The starting design was a nanobody directed at LYR motif-containing protein 2 from Orbiculariae, and it lay across the target's helices using all three CDRs and part of its framework. Every structure and binding effect described here is a model prediction, not an experimental finding. Residues are numbered sequentially along each chain, not by an antibody scheme.

Target sequence: MTASSKQTLTLTKFLLRSKTLKLYRDILRTIKRIPNKEHQAELKSWVRRDFENNKHLTNEDAIKYNLNRGKSFYEELLSSLNLAVS

Starting nanobody: QVQLQESGGGLVQPGGSLRLSCAASGDISGVILMGWYRQSPGKQRELVATIFKSGFTIHVYSVKGRFTISRENAKNAWYLQMNSLKPEDTGVYYCHATLVFGPGSWGQGTQVTVSS

In CDR1, I32 and L33 met target F73. In CDR2, F52 rested against target L43 and L77, S54 hydrogen-bonded to target H39, and F56 covered target I34, P35 and H39. In CDR3, V100 and F101 lay over target D50 and F51. The nanobody's Y37 and T98 hydrogen-bonded to target E76 and its T50 to target S80, while its L47, I58 and V60 lined the target's last helix.

Given the first mutant, I32L/V100L, the model expected improved binding. L32 touched target F73 as isoleucine had. L100 kept valine's contacts with target D50, F51 and F73 and its backbone hydrogen bond to G70, and also reached V47. Nanobody F52 picked up target I34. The longer side chain at 100 plausibly filled a hydrophobic recess better, although this mutant alone could not separate the substitutions. It became the parent.

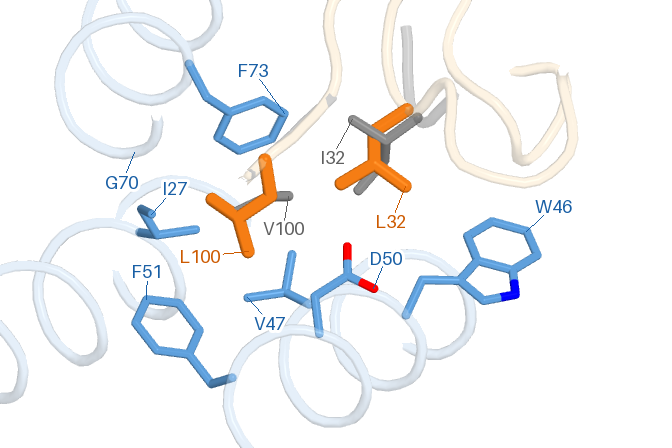
I32L/V100L near target V47, D50, F51 and F73, with old side chains in gray, new ones in orange and target residues in blue. In every panel, a dashed line is a polar contact in that particular model; some don't hold up in repeat predictions, and the text doesn't count them.

The predicted affinity conferred by L33I exceeded that of the parent. Isoleucine retained target F73 and E76 and added L77. Other contacts shifted both ways: nanobody L32 gained target W46, for example, while nanobody F52 lost target I34 and nanobody H96 lost a hydrogen bond to target E76. Branching closer to the backbone may have suited this helical surface. I32L/L33I/V100L became the parent.

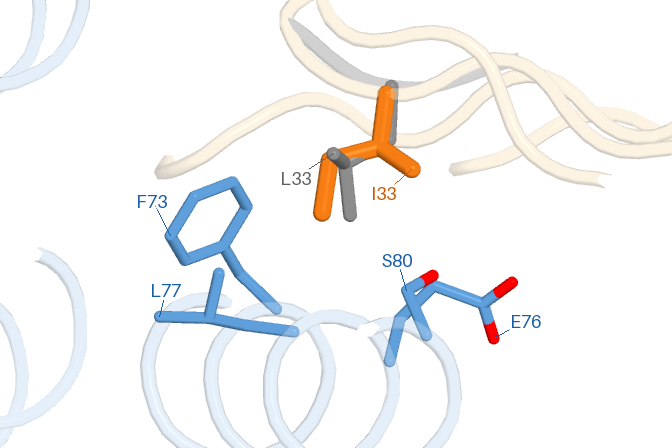
L33I beside target F73, E76, L77 and S80.

L100H/F101L was likely, in the model, to be severely detrimental to binding. No reliable complex emerged, so there were no new contacts to read. In the parent, L100 filled the site around target V47, F51 and F73, and F101 spread across target D50, F51, N54, N66 and G70. A polar ring at the first position or a smaller side chain at the second could have been responsible. The parent was kept.

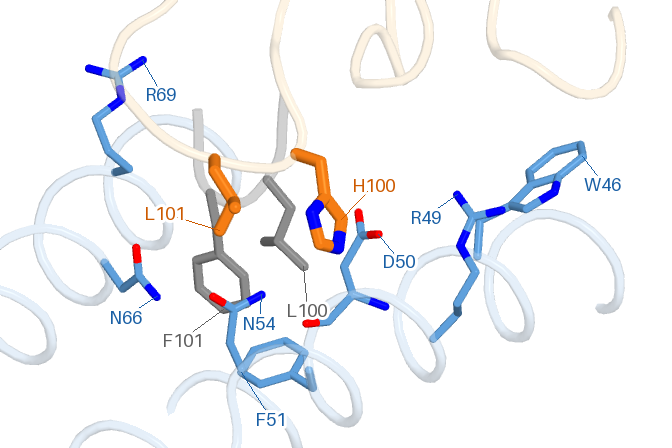
L100H/F101L laid onto the parent's pose, near target W46, D50, F51, N54 and N66.

With T50Q/F52S, the model expected greatly diminished binding and could not place the nanobody with confidence. T50 had hydrogen-bonded to target S80, and F52 had covered target L43 and L77. Glutamine may have been too long for the former role and serine too small and polar for the latter, but their effects were not separable. Neither was retained.

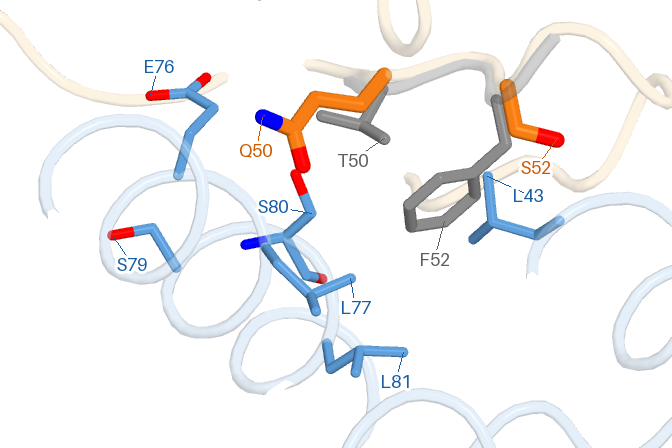
T50Q/F52S superimposed on the parent's pose, near target L43, L77 and S80.

The computed affinity of the reversion L32I roughly equalled the parent's. Isoleucine held target F73 and gave up W46, apparently at little cost. This suggested that V100L had supplied most of the first mutant's gain, though the comparison now included L33I. Leucine stayed at 32.

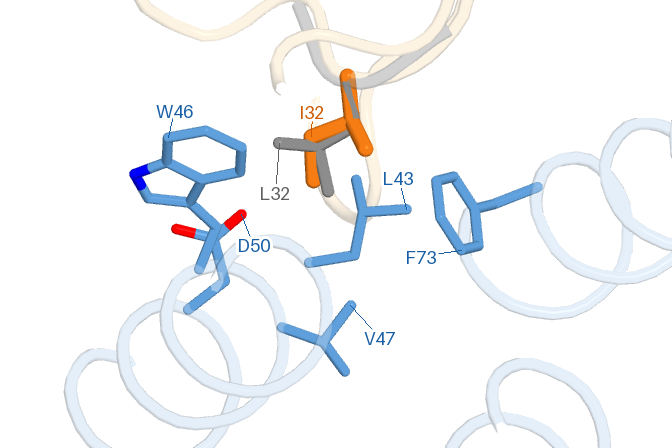
L32I among target L43, W46, V47, D50 and F73.

F56I was predicted to be strongly detrimental. Isoleucine kept target I34 and H39, lost P35 and added a backbone hydrogen bond to H39. Nearby, nanobody S54 lost its side-chain hydrogen bond to the same histidine. A branch so near the backbone may have disturbed the CDR2 loop, but these modest changes did not readily explain so large a drop. The substitution was dropped.

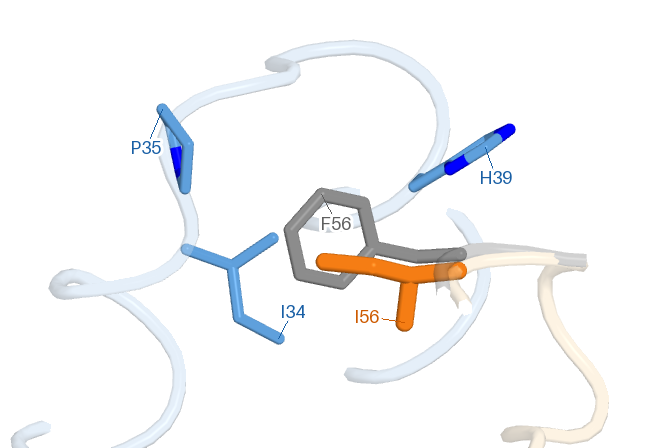
F56I against target I34, P35 and H39.

Given G102Q, the model expected essentially unaltered binding. Both residues hydrogen-bonded to target R69 through the backbone, and glutamine added no contact. An interaction made by the main chain can survive a side-chain change, provided the loop keeps its shape. The parent remained as it was.

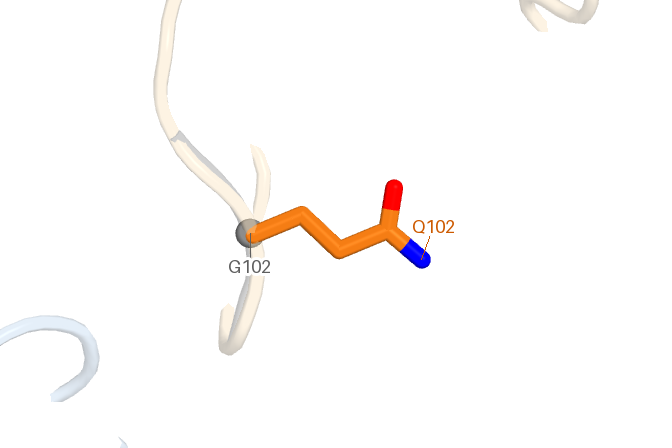
G102Q, with no target residue close enough to be drawn.

The affinity predicted for F56L was about level with the parent's. Leucine touched target I34 and H39 but not P35, and nanobody S54 lost its backbone hydrogen bond to H39. Since leucine and isoleucine both gave up P35, that loss was unlikely to account for F56I; side-chain shape was the better candidate. F56 stayed.

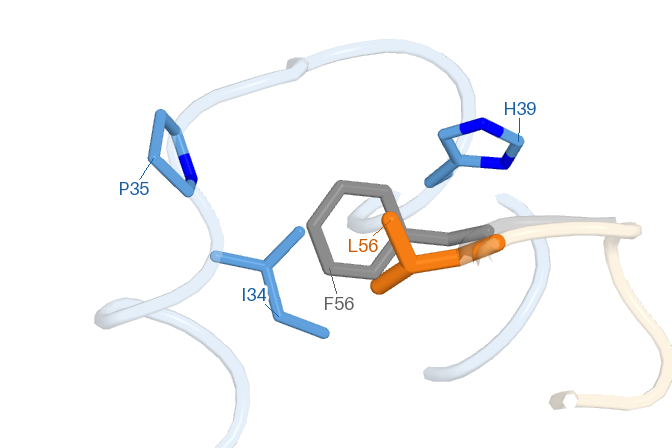
F56L against target I34, P35 and H39.

G104D was likely neutral for binding, according to the model. Glycine had only grazed target R69, whereas aspartate formed a salt bridge with it. At the edge of an interface, such a pair may do little more than repay the cost of taking both charges away from water. It was not carried forward.

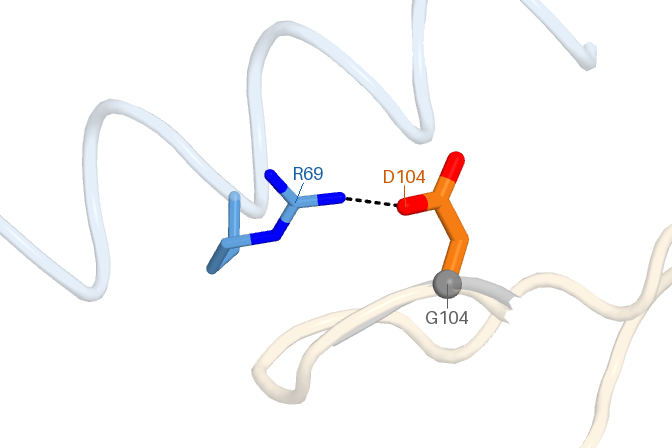
G104D next to target R69.

For I33Y/F56L, the model expected far weaker binding and found no dependable arrangement of the complex. F56L alone had been tolerated, which pointed to I33Y. Isoleucine had fitted against target F73, E76 and L77, where a bulky tyrosine ring probably had no room. The parent stood.

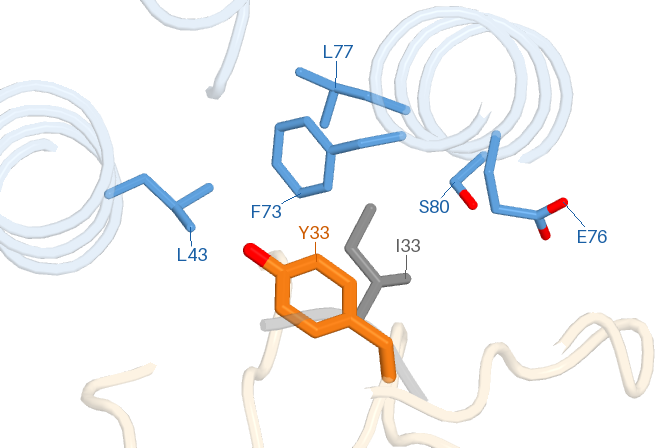
The I33Y substitution near target L43, F73, E76, L77 and S80.

The modelled affinity conferred by L32H trailed the parent's by a wide margin. Histidine kept target W46 and F73, added V47 and hydrogen-bonded to D50, while nanobody L47 and I58 lost target S79 and L83, respectively. The added contacts were thus a poor guide. Burying a polar ring among hydrophobic side chains may have cost more than the hydrogen bond returned, consistent with both leucine and isoleucine being accepted here. L32 was kept.

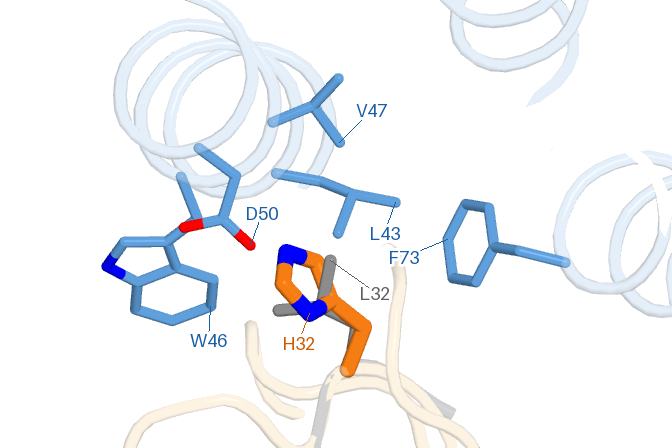
L32H among target L43, W46, V47, D50 and F73.

L100F/G102P was predicted to be very damaging, and its pose was too uncertain to interpret. Phenylalanine might have overfilled the space that L100 occupied by target V47, F51 and F73. Proline, which restricts the backbone and lacks an amide hydrogen, might have disrupted the link from position 102 to target R69. Either could have sufficed, and both were discarded.

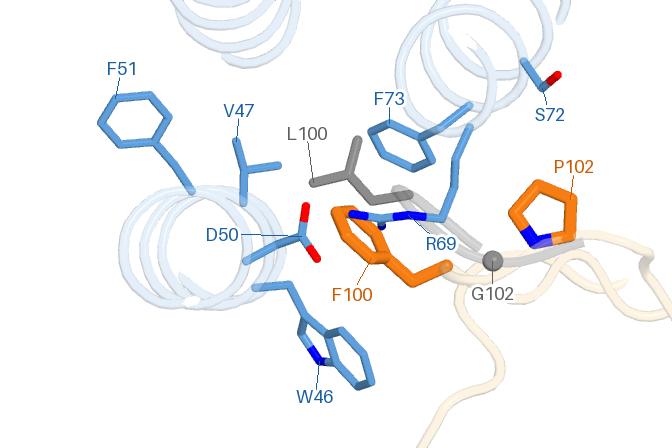
L100F/G102P near target V47, F51, R69 and F73.

Given F52M/F56S, the model expected sharply diminished binding, with no trustworthy pose. The mutant removed both aromatic rings of CDR2, one from target L43 and L77 and the other from target I34, P35 and H39. Flexible methionine and small serine probably covered too little of this surface, though neither could be blamed individually. The parent was unchanged.

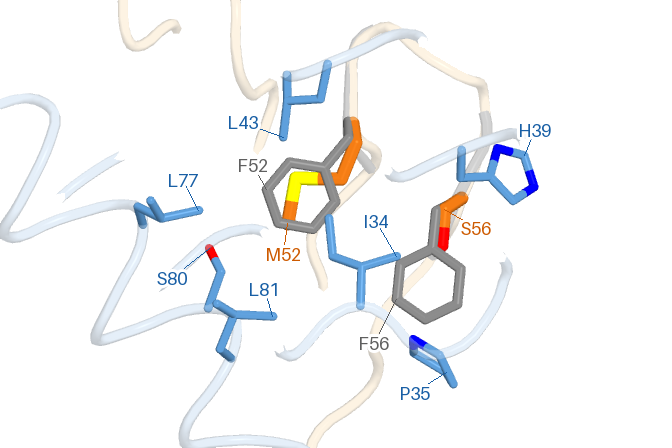
F52M/F56S placed on the parent's pose, near target I34, P35, H39, L43 and L77.

The predicted affinity of L32K/F52R fell far below the parent's, and the model did not settle on a binding mode. L32 had faced target W46 and F73, and F52 had faced target L43 and L77. Bringing positive charges into these nonpolar sites would presumably be costly, but their separate contributions were unknown. Neither was adopted.

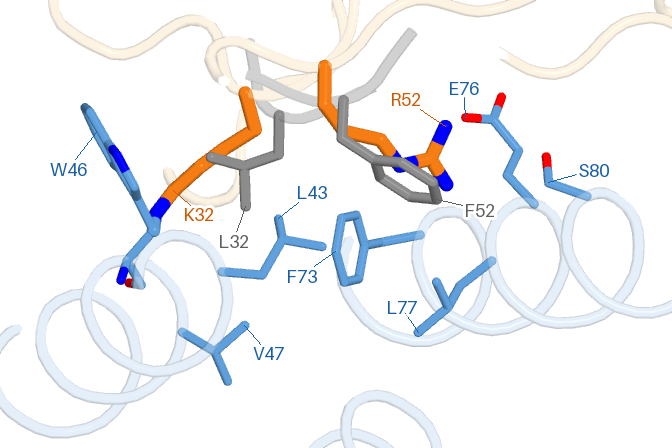
L32K/F52R near target L43, W46, F73 and L77.

S54H/H96R was likely detrimental, by the model's estimate. H54 added target L43 but lost both of serine's hydrogen bonds to target H39. R96 made a salt bridge with target E76, which histidine had scarcely reached. Nanobody T98 also gained a hydrogen bond to that glutamate, while nanobody I33 lost contact with it. The cost could have come from the missing H39 bonds or from rearrangement around E76. The parent was retained.

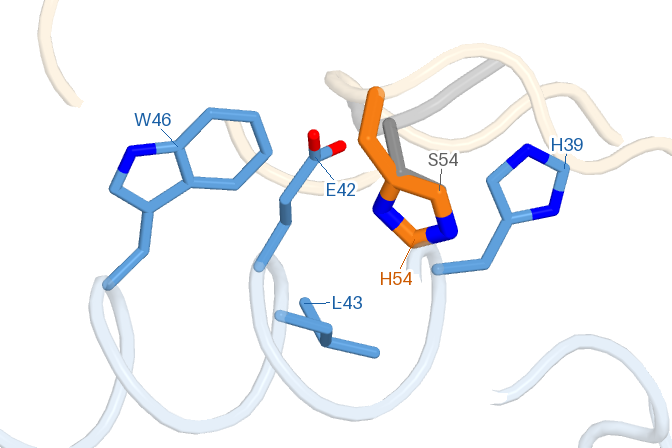
The S54H substitution beside target H39, E42, L43 and W46.

With F56Q, the model expected binding much like the parent's. Glutamine kept target I34 and H39, lost P35 and hydrogen-bonded to the backbone of N36. Position 56 therefore seemed not to need an aromatic or even a hydrophobic residue. Like phenylalanine and leucine, and unlike isoleucine, glutamine is unbranched at its first side-chain carbon. F56 remained.

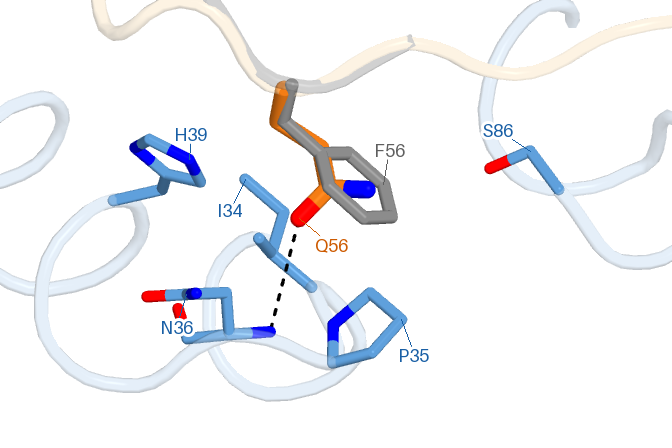
F56Q near target I34, P35, N36 and H39.

The best design overall was I32L/L33I/V100L, which had a confidently modelled interface and was predicted to bind better than the starting nanobody.

Final sequence: QVQLQESGGGLVQPGGSLRLSCAASGDISGVLIMGWYRQSPGKQRELVATIFKSGFTIHVYSVKGRFTISRENAKNAWYLQMNSLKPEDTGVYYCHATLLFGPGSWGQGTQVTVSS

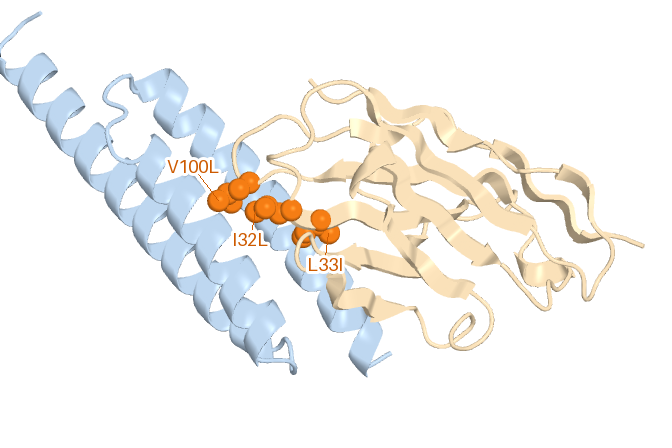
The final complex, with the target in pale blue, the nanobody in pale orange and the side chains that differ from the start as orange spheres.

For this target, the predictions favored closely fitted aliphatic side chains around its F73: leucine or isoleucine at nanobody position 32, isoleucine at 33 reaching target L77, and leucine at 100 reaching target V47. They also supported keeping nanobody F52 over target L43 and L77, F101 over target F51, and the small hydrogen-bonding T50 and S54 by target S80 and H39, although these were only changed in pairs. Nanobody position 56 accepted phenylalanine, leucine or glutamine, and position 102 glycine or glutamine. The predictions argued against isoleucine at 56, a bulky ring at 33, and polar or charged groups in the hydrophobic center, and they offered no net reward for the mutants that added salt bridges to target R69 or E76.